Side-chain replacements in a minibinder against an Acinetobacter RHS repeat-associated core domain protein

Target sequence: MSHDPIGLLGGENQFQYAPNPVEWGDLLGWARLNPSIIKTLDAQLQKLGINGKASGIYVFPSKLNNRKLKSSGLPKGTVRDYVGQAVDLRTRLMQHLRSDKLKMNDIPNISIGTCQEKDLNISEALIMSRKGGRDNLANVARPPNTGSLSTLDTSSMYRR

Starting binder sequence: MREKRKKEMIEVFEKAQPGIKIFDLSPEELKKAFEDFLDSLNDEQFEKFYEYFKKIYPEYFKEQ

The site on the target, an RHS repeat-associated core domain protein from Acinetobacter, centres on a helix running from K118 to R130. On one side lies a strand surface formed by I57, V59 and S111 to T114, and on the other lie L149 and L152. The 64-residue binder meets the site with three helices and adjoining loops. Its loop from I20 to L25 lies between the target's strands and helix, and the backbone of binder K21 hydrogen-bonds to that of target T114.

All structures and binding effects described here are computational predictions, with no experimental measurement behind them. Each variant is built on the best design so far, called the working design, and compared with it. Replacements always refer to the binder.

The first variant is F49I, in the binder's third helix, where the phenylalanine rests against target L149 and L152. Following F49I, the complex shows essentially unchanged predicted binding, and the starting design stays in place. Isoleucine reaches the same leucines, although binder Y57 loses its contact with target I122. An aromatic ring appears unnecessary at this nonpolar patch.

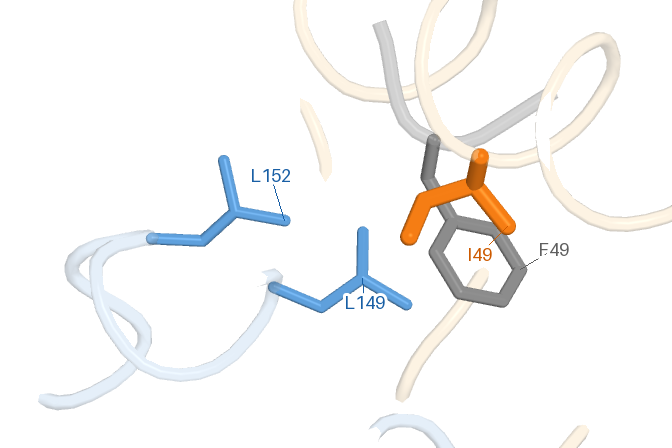
F49I beside target L149 and L152, with the old side chain in gray, the new one in orange and target residues in blue. Throughout, dashed lines are the polar contacts of just the one model drawn; the text follows the consensus of the predictions, so the two can differ.

F13L+Y57W alters two aromatic residues. F13, in the first helix, lies against target L126, while Y57, in the loop after the third helix, hydrogen-bonds to target D119 and touches I122. In silico, the pair should lower affinity sharply. The variant has no reliable placement on the target. Loss of the tyrosine hydroxyl is a plausible cause, but the smaller side chain at position 13 may contribute.

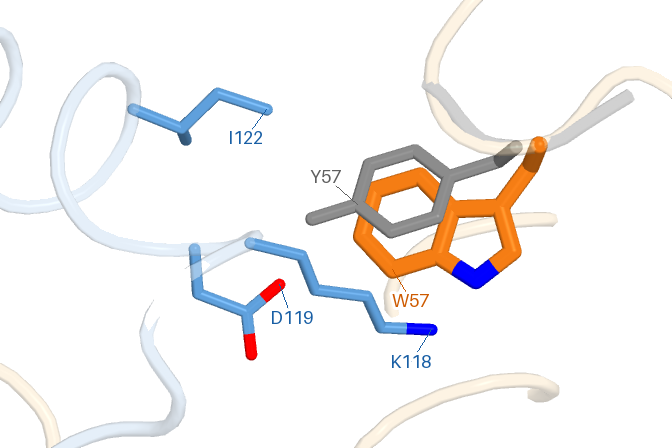
Y57W, laid onto the earlier design's pose, with target K118, D119 and I122.

Q45E+Y57F removes the hydroxyl with which Y57 bonds to target D119 and puts a negative charge on third-helix Q45, which only grazes target L152, D153 and T154. With this pair, predicted binding gets much worse, and no dependable pose emerges. Phenylalanine keeps the ring, so the hydrogen bond may be what matters. Repulsion between the new glutamate and target D153 is another possibility.

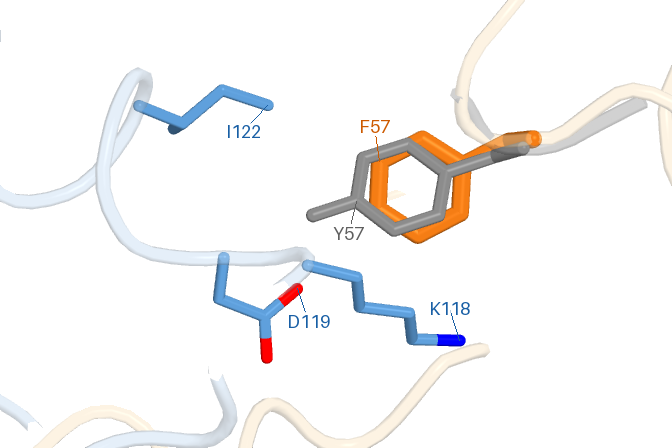
Y57F, superimposed on the earlier design's pose, near target K118, D119 and I122.

In Y52L+E59Y, the third-helix tyrosine being replaced hydrogen-bonds to target N121 and lies against I122 and L149, whereas the loop glutamate only brushes target K118. Against the working design, this variant loses on predicted affinity. Its position on the target is uncertain. Leucine cannot form the bond to N121, and E59Y removes a negative charge near a lysine, so either could be responsible.

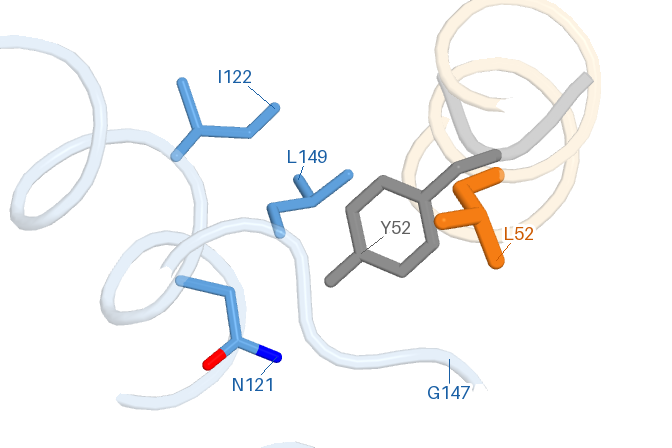
Y52L with target N121, I122, G147 and L149.

I22W+F23W enlarges neighbouring residues in the binder's loop. I22 contacts target G113, S123 and I127, and F23 covers target V59, S111, I112 and I127. Following both replacements, the complex shows about the same modelled binding, and neither is kept. W22 lies on target S123 and L126, while W23 extends to I57 and G113 and hydrogen-bonds to S111. The surface seems to have room for large rings, but the added contacts bring no net gain.

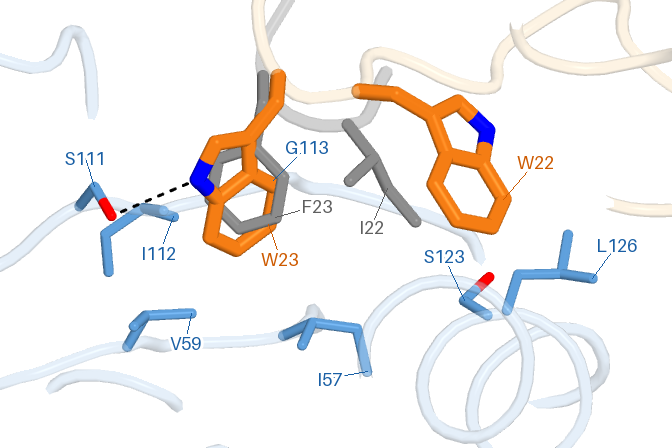
F23W and I22W among target I57, V59, S111, I112, G113, S123 and L126.

G19S adds a side chain at the end of the first helix, where glycine makes only glancing contact with target T114 and C115. In silico, it should not appreciably alter affinity, and the glycine stays. Serine touches target Q116, but a small contact at the rim probably contributes little.

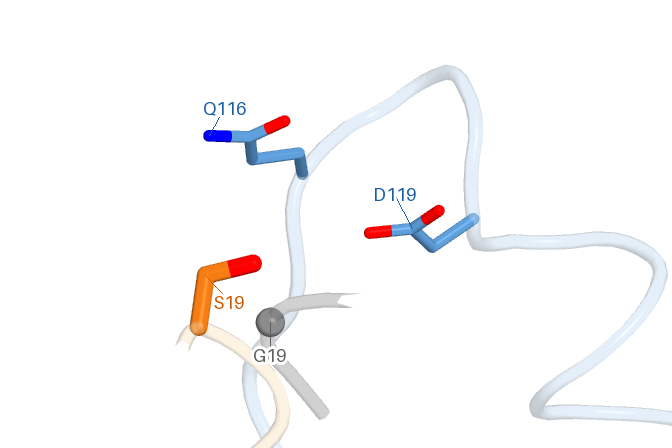
G19S near target Q116 and D119.

Q45N shortens the glutamine that skims target L152, D153 and T154. Here, predicted binding stays about where it was, and the replacement is not kept. Asparagine is just as loosely engaged, near target L152, D153 and S156, which suggests a peripheral position.

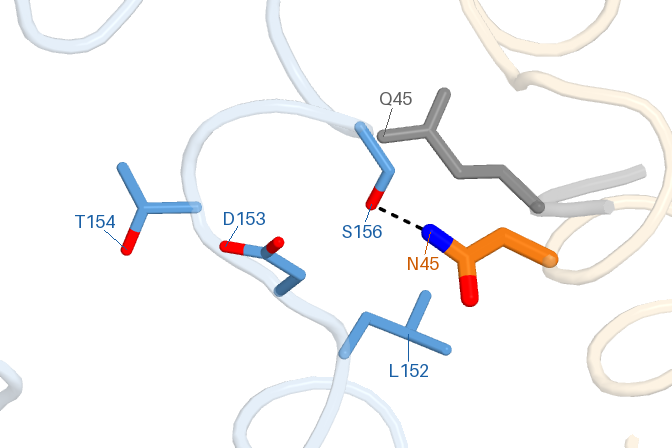
Q45N with target L152, D153, T154 and S156.

F49V places a small branched side chain where phenylalanine meets target L149 and L152. Against the working design, the variant wins on predicted affinity, and V49 is carried forward. Valine retains only the L152 contact, and binder Y57 comes away from target I122, as it does with F49I. A smaller residue may let the helix settle more comfortably, but the contacts do not explain why valine helps when isoleucine does not.

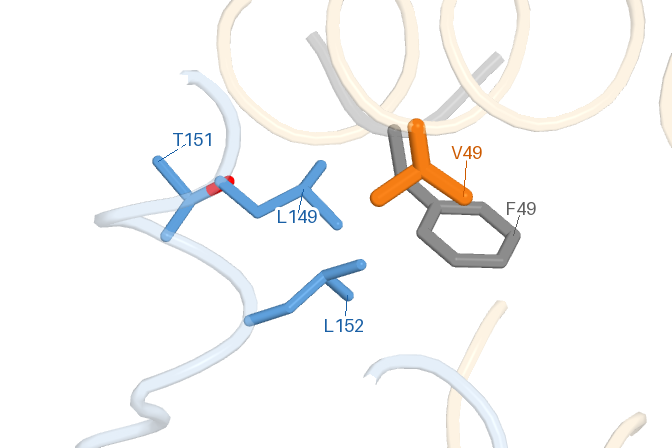
F49V beside target L149, T151 and L152.

Y52W enlarges the tyrosine that bonds to target N121 and now lies against N121, I122 and L149. Following this replacement, the complex shows severely impaired predicted binding. The binder has no reliable pose, and this time a single change is responsible. Tryptophan is aromatic and can donate a hydrogen bond, so the position probably depends on the particular shape of tyrosine and the reach of its hydroxyl.

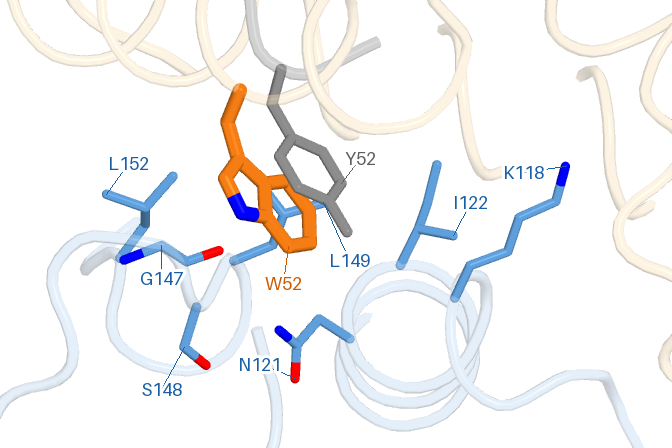
Y52W with target K118, N121, I122, G147, S148, L149 and L152.

E29A+Y57I trims a second-helix glutamate that lightly touches target R130 and replaces the tyrosine that now rests on target K118 while bonding to D119. In silico, the pair should lower affinity greatly. No trustworthy placement is found. Three different replacements of Y57 have now coincided with large losses, which implicates the tyrosine, although each comes with a second change.

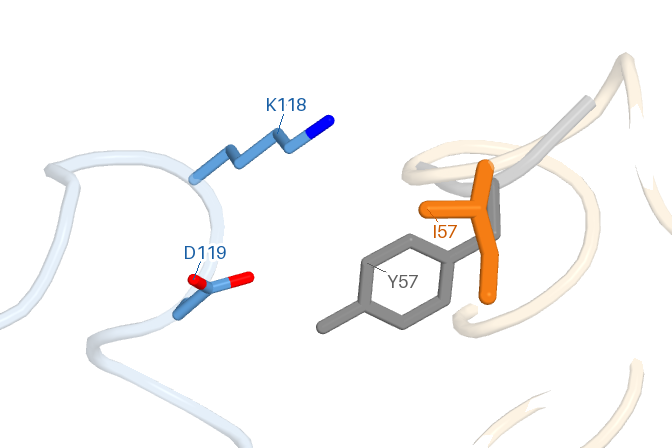
Y57I, laid onto the earlier design's pose, near target K118 and D119.

Q45K+F53A changes two third-helix residues. Q45 has no persistent target contact in the working design, and F53 lies against target I122. With these replacements, computed binding stays roughly where it was, and neither is adopted. K45 reaches target M157, while A53 no longer holds a contact. The ring at position 53 may be dispensable, or the lysine may offset its loss.

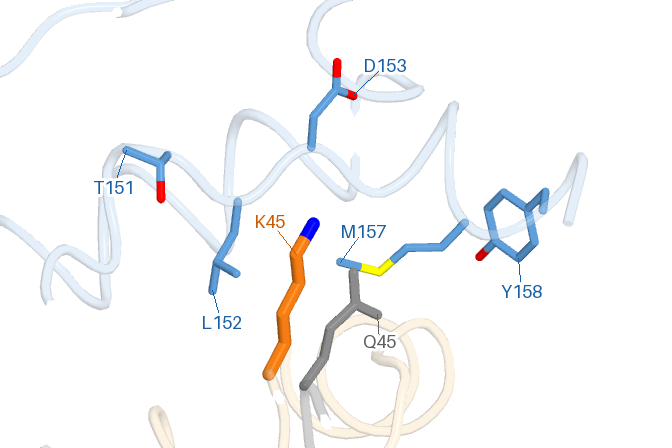
Q45K with target T151, L152, D153, M157 and Y158.

F37Y adds a hydroxyl to the second-helix ring that sits on target A125 and S129. Against the working design, this variant wins on modelled affinity, and Y37 joins V49. Tyrosine touches the same residues and shows no new hydrogen bond, so the contacts leave the gain unexplained. A hydroxyl may simply suit this partly polar surface.

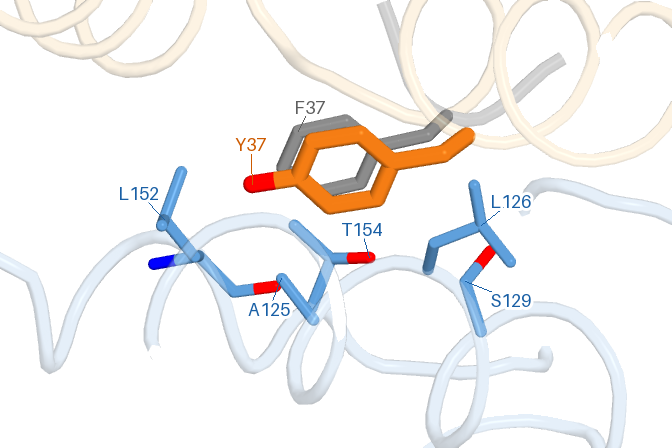
F37Y beside target A125, L126, S129, L152 and T154.

Y52D puts a short acid in place of the tyrosine that bonds to target N121 and also contacts I122 and L149. Following Y52D, the complex shows greatly impaired predicted binding. The binder shifts, and aspartate only grazes target S150. Together with the leucine and tryptophan variants, this suggests that the position needs both the ring and the hydroxyl of tyrosine.

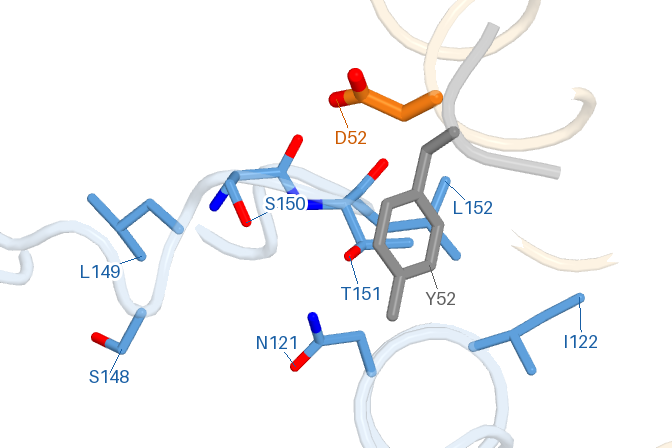
Y52D with target N121, I122 and S148 to L152.

P18K+Y37H replaces a first-helix proline in marginal contact with target D119 and the tyrosine lying on target A125 and S129. In silico, the pair should lower affinity. K18 finds no lasting partner, and H37 only skims target A125, L126, S129 and M157. The pose moves, bringing binder I20 onto target C115 and loosening the packing of binder Y52 against target N121. The smaller, more polar histidine may cover the helix poorly, though removing proline could also matter.

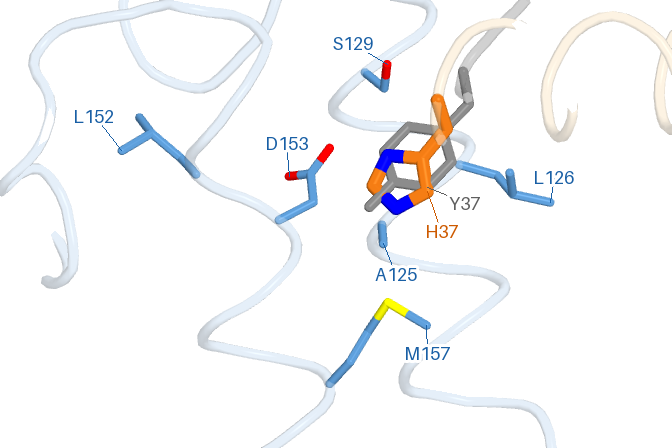
Y37H near target A125, L126, S129, L152, D153 and M157.

K55R exchanges one basic residue for another at a third-helix position with no persistent target contact. With arginine here, predicted binding gets worse. R55 also stays clear of the target, but binder Y57 loses its packing against target K118. The effect may be indirect, through a disturbance of that nearby tyrosine.

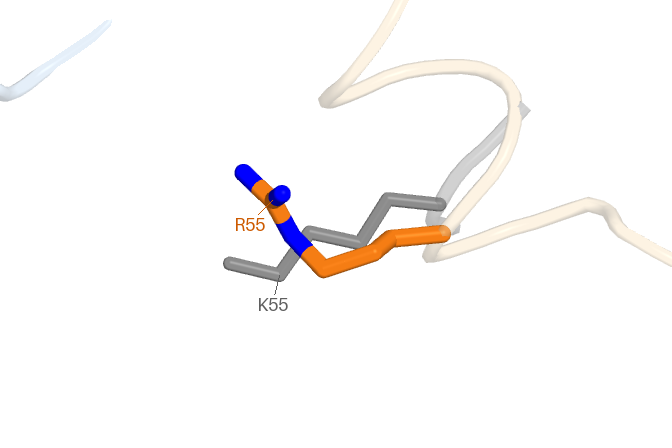
K55R, with no target residue close enough to be drawn.

L25F enlarges the loop leucine that rests against target R130. Against the working design, the variant loses heavily on predicted affinity. Phenylalanine touches target I127 as well as R130, and binder E29 gains a salt bridge to R130. These additions do not account for the loss. One possibility is that the rigid ring strains the loop.

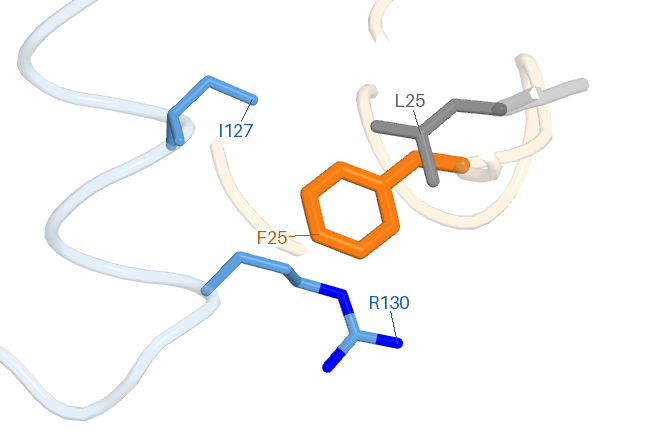
L25F beside target I127 and R130.

S40K+F53M lengthens a second-helix serine that brushes target S129 and Y158 and replaces the ring lying on target I122 with a flexible chain. Following the pair, the complex shows improved predicted binding, and both are carried forward. K40 hydrogen-bonds to the side chain and backbone of target S129, while M53 only lightly touches I122. Lysine suits the end of a helix, where backbone carbonyls are exposed, and is a plausible source of the gain, but neither replacement is tested alone.

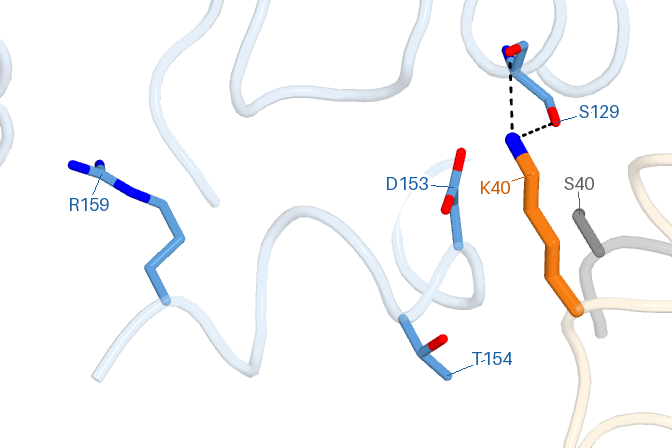
S40K with target S129, D153, T154 and R159.

I22L+K48R changes the loop isoleucine, now in contact with target G113 and I127, and a third-helix lysine that holds no target contact. In silico, the pair should raise affinity, and both replacements are kept. L22 retains those neighbours and adds target I57 and S123, whereas R48 stays off the interface. Leucine branches farther from the backbone and may fit better between strand and helix, although a contribution from arginine cannot be excluded.

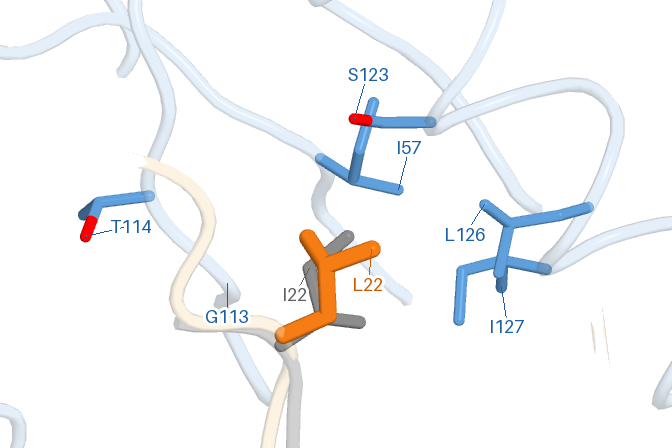
I22L among target I57, G113, T114, S123, L126 and I127.

The best design overall carries I22L+F37Y+S40K+K48R+F49V+F53M. It has a confidently modelled interface and is predicted to bind far better than the starting design.

Final binder sequence: MREKRKKEMIEVFEKAQPGIKLFDLSPEELKKAFEDYLDKLNDEQFERVYEYMKKIYPEYFKEQ

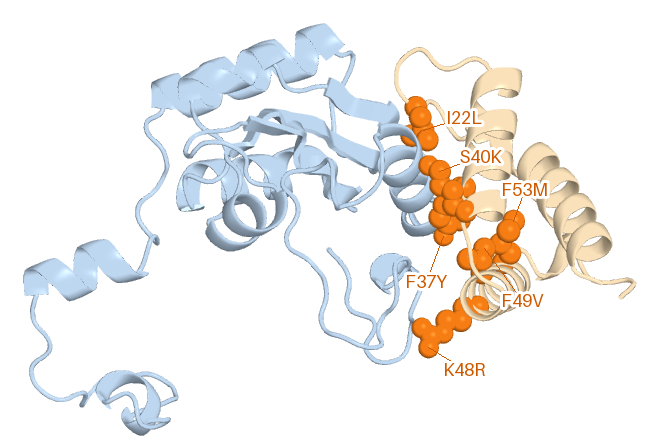
The whole final complex, with the target in pale blue, the binder in pale orange and side chains that differ from the start as orange spheres.

The predictions favor a binder that covers the nonpolar faces of the target's helix and strands and places hydrogen bonds at both ends of that helix. At one end, they favor tyrosine at binder position 52, bonded to target N121, and at position 57, bonded to target D119, with the evidence more direct for 52. Binder E59 adds a salt bridge to target K118 in the final model. At the other end, they favor tyrosine at 37 over target A125 and S129, and the S129-bonded lysine at 40, introduced together with methionine at 53.

Along the strands, the favored loop keeps the backbone bond from binder K21 to target T114, with hydrophobic L22 and F23 against target I57, G113 and I127. Leucine at 25 suits target R130, and binder F13, F34 and M53 gather around target I122. Position 49, near target L149 and L152, does best with valine, while positions 19 and 45 show no gain from the residues tried.

The predictions argue against replacing either Y52 or Y57, against phenylalanine at 25 and arginine at 55, and less certainly against histidine at 37. Extra bulk and extra contacts do not by themselves improve predicted binding to this target.